# Substitutions in a minibinder against a Chloroflexota 8-oxo-dGTP diphosphatase

Target, 8-oxo-dGTP diphosphatase: MTQNSTTQIRRVVSAILMNEQGTVLLQQRDNADLKPDLPYPGYWTFFGGAVEPGEEPGDAIRRELLEELEIEAVLKFWQSYQCPARTIPGEVVTINYVYIGRLDRDLATMTLHEGQKMDYFSQSASTALELAFMQSPVLANFFEQRRILFNEADDE

Starting minibinder, 68 residues: MIKFKKAIDKMAKDEDGKPFYVLTMTLDDDDDDDDDDDDDNSLIFLNSNPENAKHNIKFAKKYAGKVV

Folding the sequences together gives this model.
Amino acid sequence: MTQNSTTQIRRVVSAILMNEQGTVLLQQRDNADLKPDLPYPGYWTFFGGAVEPGEEPGDAIRRELLEELEIEAVLKFWQSYQCPARTIPGEVVTINYVYIGRLDRDLATMTLHEGQKMDYFSQSASTALELAFMQSPVLANFFEQRRILFNEADDE
Amino acid sequence: MIKFKKAIDKMAKDEDGKPFYVLTMTLDDDDDDDDDDDDDNSLIFLNSNPENAKHNIKFAKKYAGKVV
Repeated sequence: MTQNSTTQIRRVVSAILMNEQGTVLLQQRDNADLKPDLPYPGYWTFFGGAVEPGEEPGDAIRRELLEELEIEAVLKFWQSYQCPARTIPGEVVTINYVYIGRLDRDLATMTLHEGQKMDYFSQSASTALELAFMQSPVLANFFEQRRILFNEADDE
Repeated sequence: MIKFKKAIDKMAKDEDGKPFYVLTMTLDDDDDDDDDDDDDNSLIFLNSNPENAKHNIKFAKKYAGKVV
């Protein structure tokens, strides 16, 4: 298995959590000096993690939020993305199932169990961040669609 | 800052014959690059919801050649 020439697929889940002020909760990954093999050290990312064997993505994201933040949120599947787009034999391709939800919790009321910190970011503030895993275009896309995604009962 | 270079959309069908929408976006990093940036600067949105797919295409067209 270690020398498989086929493209390896890793399934992960993410949550984009937005409060009433329209800002989204992100976590900052640990720095390289603590974990020298960690990809994207110090970058910001959505909360989430790997889908475990036999687990459905919807269950995985709920588990990750409980583990990382000790919260429960009502989540809706939005879409997935593959990164990188090109597949090369022997390399890993990640498929990220992205969920969205509302979260109106103050930072001080939550406990962060992974990563070095978390914060809420407005659309404009998020453009200054370095986001891991090609998440900048994903987040920008979310901000363009957020009214539709959360206001399904509008004239639809 | 990352600039969208182009987007290519396709419609496909999954194993059950349901429509499945693929939007490939290629990003262009103009800040430092004398290389041929290619598939490592790309992502693919995968969608079974046609409304989300339409909005992804609108997003890609709006930001083509722009900083995100």

The target site comprised a strand (W78 to Q82), loop residues (C83, P84 and M134) and a helical surface that included P137, V138, A140, N141, E144, Q145 and I148. All structures and outcomes described here came from computational prediction, and none from experiment.

Each variant was made from the best design so far, called the parent, and compared with it. Target residues are identified as such, and all others belong to the binder. The first parent was the starting design, which could not be placed on the target with confidence.

## 1. D39->E

The binder was altered by D39->E, and its predicted grip on the target stayed about the same. The substitution lengthened an acidic loop side chain without changing its charge. Neither design had a reliable bound position, so contacts could not be compared. The parent was retained.

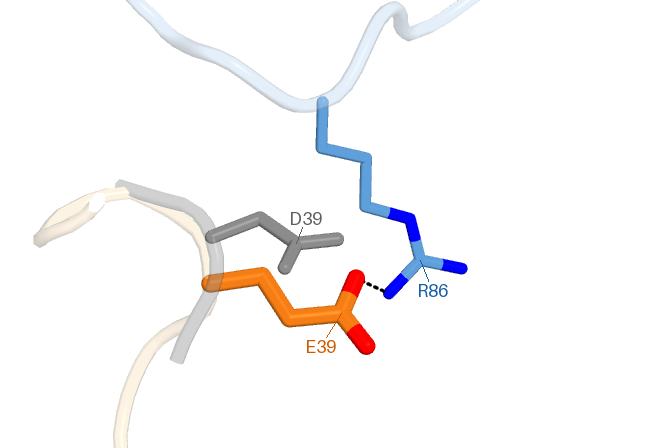
D39->E is shown with target R86, with the old side chain in gray, the new one in orange and the target residue in blue. Each close-up shows one of several predicted models, with close polar atoms joined by dashes; only those that persist from model to model count as bonds in the text.

## 2. V68->L

Modeled next was V68->L, which appeared to enhance binding. The binder now had a defined position, with the C-terminal leucine just grazing target P137. A longer nonpolar side chain may reach the proline ring more easily, but so faint a contact did not fully explain the gain. This variant became the parent.

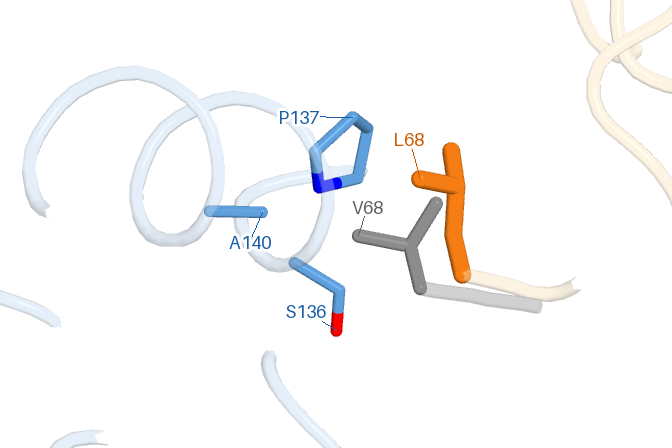
V68->L is shown with target S136, P137 and A140.

## 3. N47->W

Set against the parent, the N47->W variant was predicted to be a far weaker binder. N47, in the third strand, had lain against target Q79 and hydrogen-bonded to it. With tryptophan, the binder's placement became uncertain, suggesting that the bulky indole did not fit beside the target strand. The substitution was discarded.

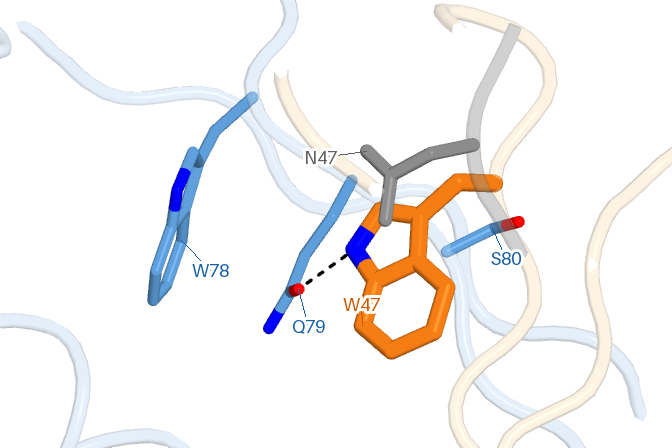
N47->W is shown with target W78, Q79 and S80.

## 4. N56->H and F59->N

The predicted interface for N56->H with F59->N was likely far worse than the parent's. In the binder helix, N56 had hydrogen-bonded to target Q79, N141 and Q145, while F59 had rested on target A140, N141 and E144. The variant no longer docked reliably. Either a disturbed polar network or the missing aromatic ring could have been responsible, and neither substitution was kept.

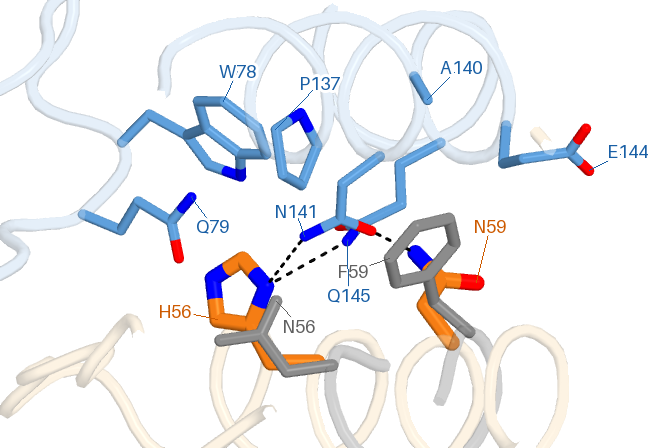
N56->H and F59->N are shown with target residues including Q79, A140, N141, E144 and Q145.

## 5. N52->V

For predicted binding, N52->V was highly beneficial. N52, in the helix, had formed a hydrogen bond to the backbone of target W78, whereas valine nestled against target W78 and Q79. Burying an amide costs it its bonds to water, so a compact nonpolar group probably suited this spot better. This variant became the parent.

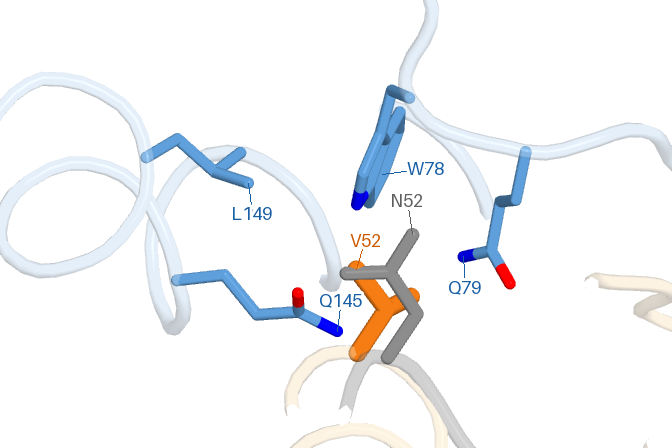
N52->V is shown with target W78, Q79, Q145 and L149.

## 6. N41->D and F59->V

The binder was altered by N41->D and F59->V, which greatly loosened its predicted grip. Loop residue 41 only brushed target M134 in either form. V59 still met target N141 and E144 but lost target A140, which pointed to the smaller side chain as the likelier cause, although it was not tested alone. A new backbone hydrogen bond from L46 to target S80 did not compensate, and the parent was retained.

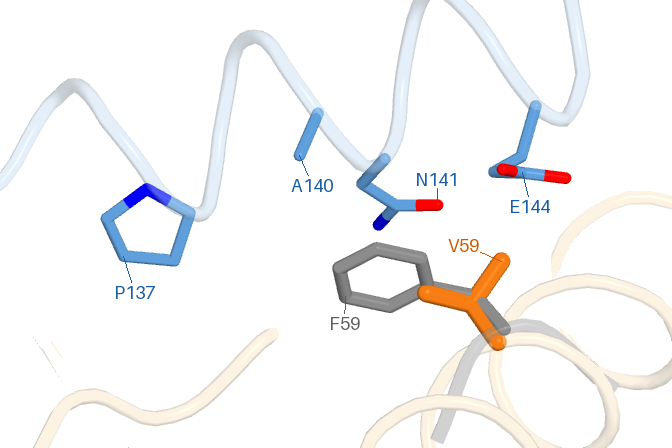
F59->V is shown with target P137, A140, N141 and E144.

## 7. L43->A and L46->M

Modeled together, L43->A and L46->M appeared to impair binding severely. In the third strand, L43 had pressed against target M134 and P137, whereas alanine only skimmed target Q82, A85 and M134. M46 kept the backbone pairing with target S80, added a hydrogen bond to it and contacted target Y81 and Q82. Elsewhere, L27 gained contact with target P137, and F45 lost target N141. Removing the leucine at 43 may have outweighed the gains, but the effects were not separated. Both substitutions were dropped.

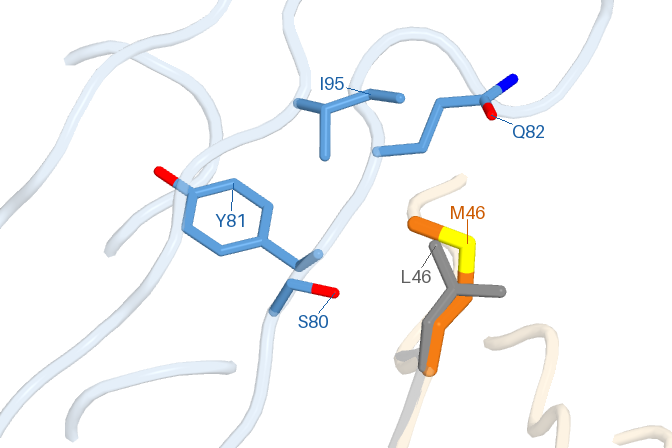
L46->M is shown with target S80, Y81, Q82 and I95.

## 8. L27->P and L46->I

The variant carrying L27->P and L46->I was predicted to be a stronger binder than the parent. L27, in the second strand, had touched target M134, while proline made no lasting contact. I46 preserved the backbone pairing with target S80 and gained a further backbone hydrogen bond to it. F4 settled against target M134 and P137, L43 left target M134, and S42 lost its backbone pairing with target A85.

Beta-branched isoleucine favors strand geometry and may have steadied the pairing, while proline may have encouraged the repacking. Neither could be credited alone, and both were carried forward.

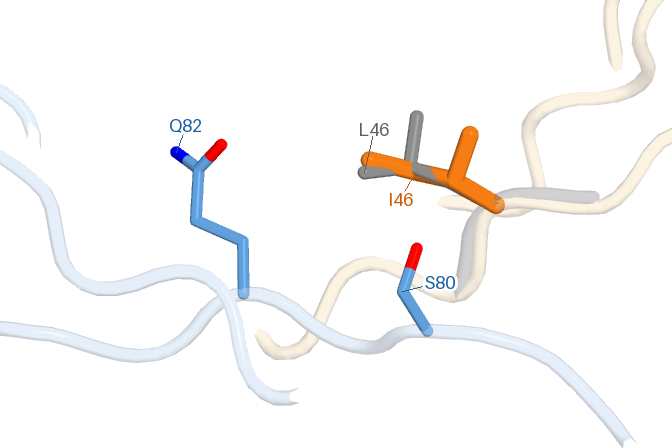
L46->I is shown with target S80 and Q82.

## 9. N47->T

The computed interface for N47->T was likely on a par with the parent's. Threonine gave up the hydrogen bond to target Q79 and only grazed target W78 and Q79. M1 and L43 gained contacts around target M134 to P137, while F4 and L68 lost some there. The hydrogen bond thus seemed dispensable when the side chain stayed small. N47 was retained.

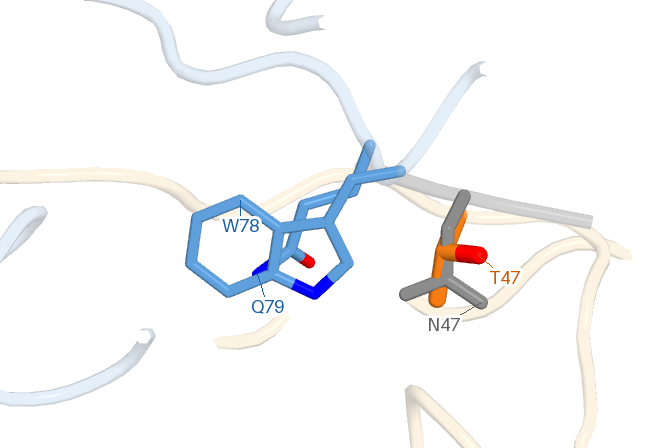
N47->T is shown with target W78 and Q79.

## 10. L43->A and I44->Y

For predicted binding, L43->A with I44->Y was very harmful. L43 had sat against target Y81 and P137, but alanine met only target M134, which F4 no longer reached. Y44 kept the backbone pairing and packing with target Q82, adding a hydrogen bond to it and contact with target A85. The losses therefore suggested position 43, without clearing the tyrosine. Neither substitution was kept.

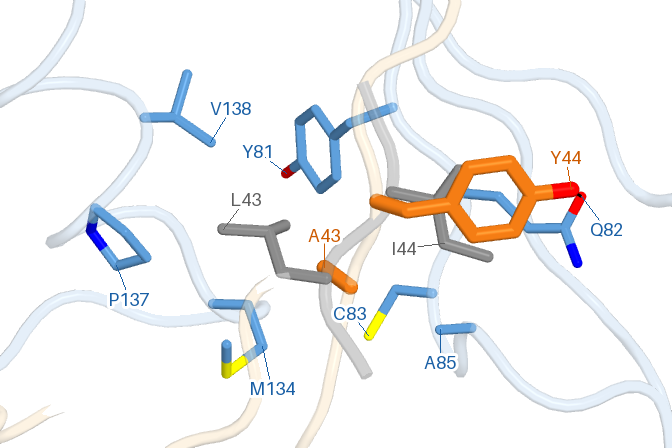
I44->Y and L43->A are shown with target residues including Y81, Q82, A85, M134 and P137.

## 11. I44->V

Altering the binder by I44->V left its predicted grip much as it was. Side-chain contact moved from target Q82 to target A85, and D40 came against target R86. The backbone pairing with target Q82 survived, which may explain why either beta-branched residue served. The parent was unchanged.

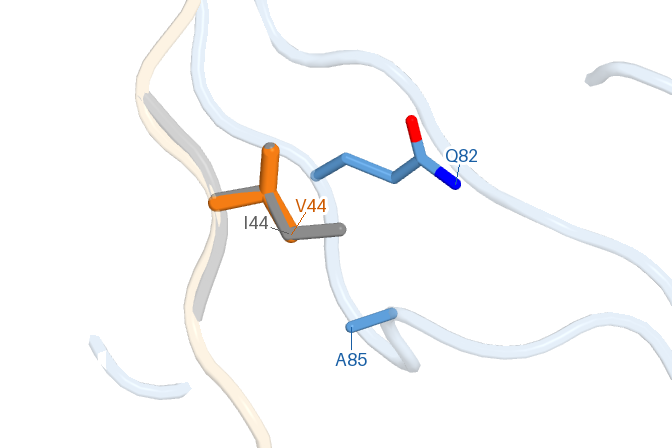
I44->V is shown with target Q82 and A85.

## 12. H55->L

When modeled, H55->L appeared to leave binding essentially unaffected. Both side chains reached from the helix to target Q145 and I148, suggesting that this position supplied packing surface and did not need histidine's polar nitrogens. H55 was retained.

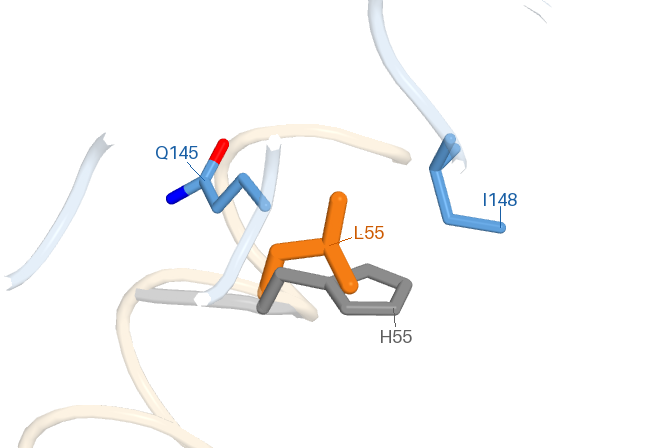
H55->L is shown with target Q145 and I148.

## 13. L68->V

Set against the parent, the L68->V variant was predicted to be a roughly equivalent binder. Restoring the original valine removed the terminal contact with target P137, and F4 lost target M134. Leucine's earlier benefit may have mattered less once the rest of the interface had improved. L68 stayed in the parent.

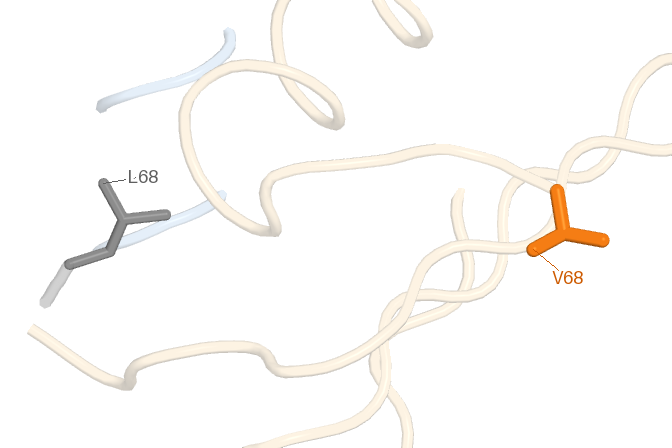
L68->V is shown with the old binder laid onto the new pose, and no target residue close enough to draw.

## 14. E51->L

The modeled interface for E51->L was likely about equal to the parent's. In the helix, leucine turned a glancing contact with target I148 into firmer packing. Although the nonpolar side chains were chemically compatible, the contact brought no evident gain, perhaps because it lay at the edge of the site. E51 was retained.

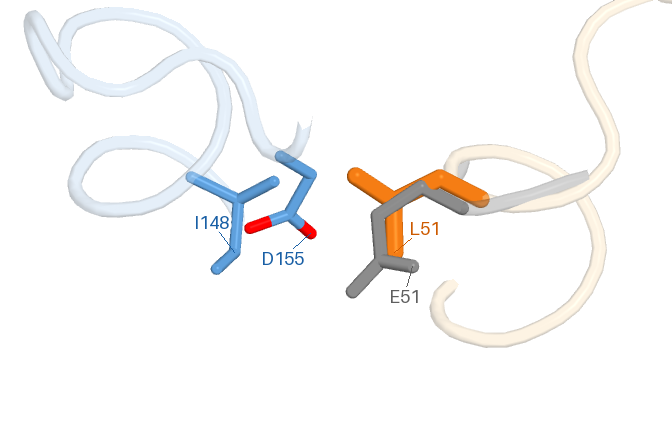
E51->L is shown with target I148 and D155.

## 15. D33->G and H55->L

For predicted binding, D33->G with H55->L was of little consequence. Loop residue 33 had no persistent target contact in either form, and L55 again matched histidine's packing against target Q145 and I148. D40 gained target R86, while F4 lost target M134. Neither substitution was carried forward.

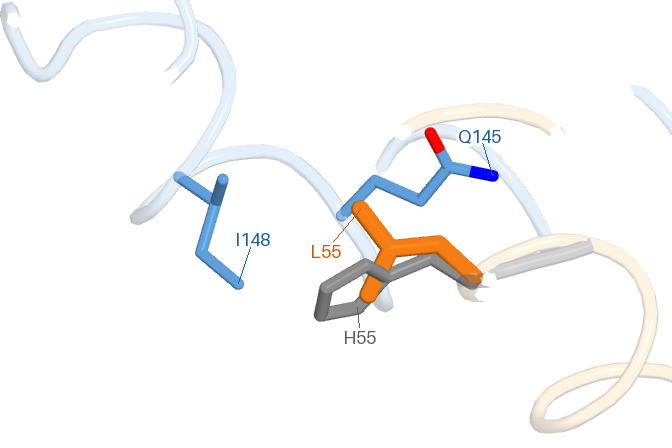
The H55->L substitution is shown beside target Q145 and I148.

## 16. F59->L

The binder was altered by F59->L, and its predicted grip loosened sharply. Phenylalanine had covered target A140, N141 and E144, whereas the leucine variant could not be placed reliably. Hydrophobicity alone therefore seemed insufficient. Together with the asparagine and valine variants, this suggested that the target helix favored a broad, flat ring. F59 was retained.

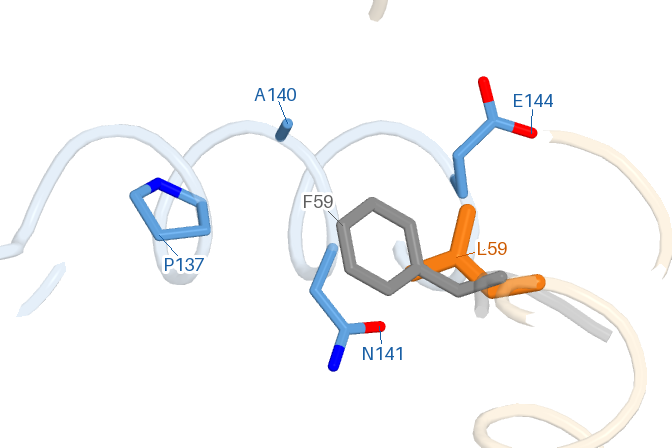
F59->L is shown with target P137, A140, N141 and E144.

## 17. N41->E

Modeled here was N41->E, which appeared to make little difference to binding. Asparagine had lightly touched target P84 and M134, and glutamate brushed only the latter, consistent with a peripheral loop position. M1 gained target P137 and L43 replaced F4 at target M134, while F59 and K62 lost packing against target E144. The parent was kept.

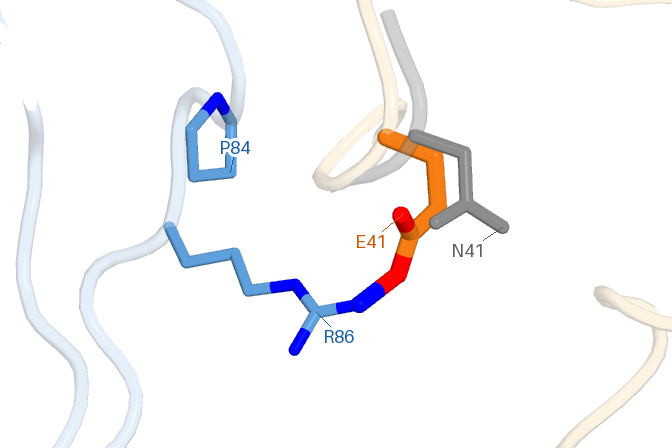
N41->E is shown with target P84 and R86.

## 18. H55->F

The H55->F variant was predicted to be a weaker binder than the parent. Phenylalanine met target Q145 and I148, as histidine and leucine had. F4 lost target M134, but that had also happened in neutral variants, so the contacts did not explain the decline. The larger ring may have fitted less comfortably. H55 was retained.

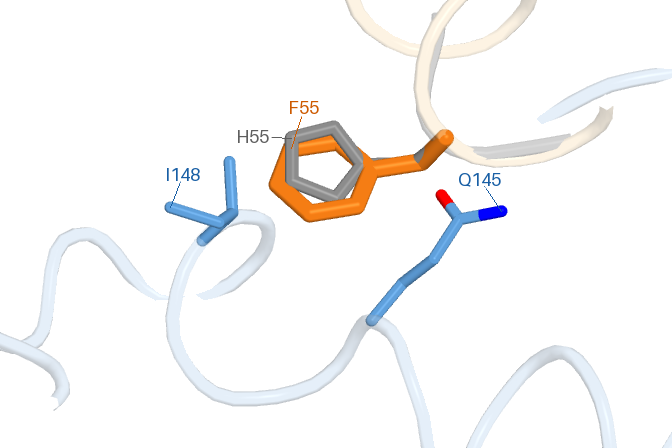
H55->F is shown with target Q145 and I148.

## 19. L43->A

The predicted interface for L43->A was likely far worse than the parent's. Alanine lost the packing against target Y81 and P137 and scarcely reached target M134, with which F4 also lost contact. The short side chain probably left a hydrophobic patch unfilled. Being so damaging alone, it could also have accounted for variants 7 and 10. L43 was retained.

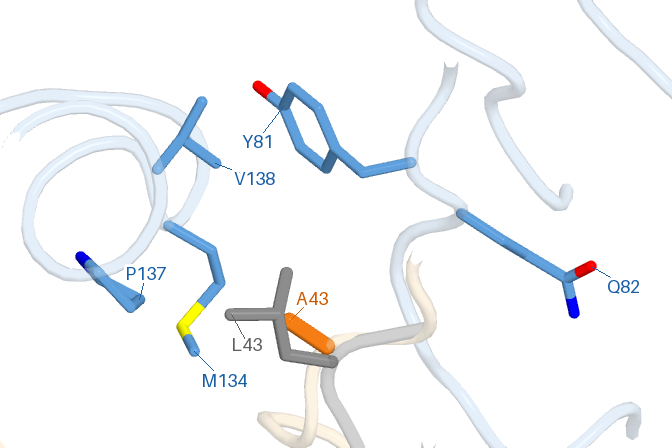
L43->A is shown with target Y81, Q82, M134, P137 and V138.

## The best design and the target's preferences

The best design was variant 8, which carried L27->P, L46->I, N52->V and V68->L. It had a confidently modeled interface and was predicted to bind far better than the starting design.

Final sequence: MIKFKKAIDKMAKDEDGKPFYVLTMTPDDDDDDDDDDDDDNSLIFINSNPEVAKHNIKFAKKYAGKVL

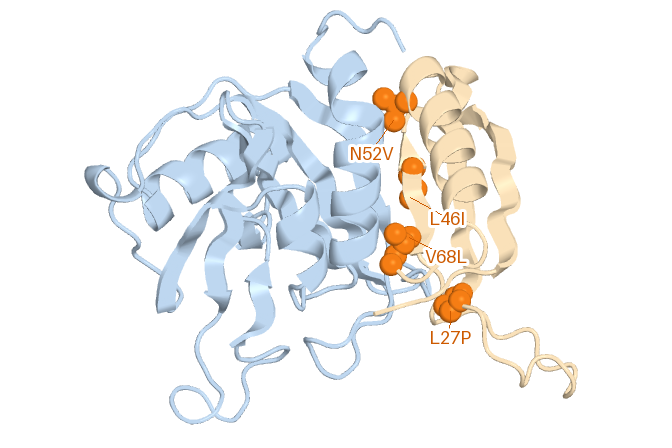
The whole final complex is shown with the target in pale blue, the binder in pale orange and the side chains that differ from the start as orange spheres.

The predictions favored a binder strand paired with the target strand, through backbone hydrogen bonds from positions 44 and 46 to target Q82 and S80. Beta-branched residues suited these positions. Beside them, a substantial nonpolar side chain at 43 covered target Y81 and P137, and F45 lay against target Q79, Y81, V138 and N141. Position 47 accepted a small polar residue, either asparagine or threonine.

In the binder helix, the predictions favored a compact nonpolar residue at 52 against target W78 and Q79, histidine or leucine at 55, and phenylalanine at 59 across target A140, N141 and E144. N56 linked the target's strand and helix by hydrogen bonds, while target E144 formed a salt bridge with K62 and a hydrogen bond with Y63. The separate contributions of these polar residues and of F45 were not tested.

The predictions argued against shrinking L43 or F59, and against large aromatic rings at 47 or 55. The substitutions tried at 33, 39, 41 and 51 offered no predicted gain, and leucine at 68 appeared to help only in the early, poorly defined interface.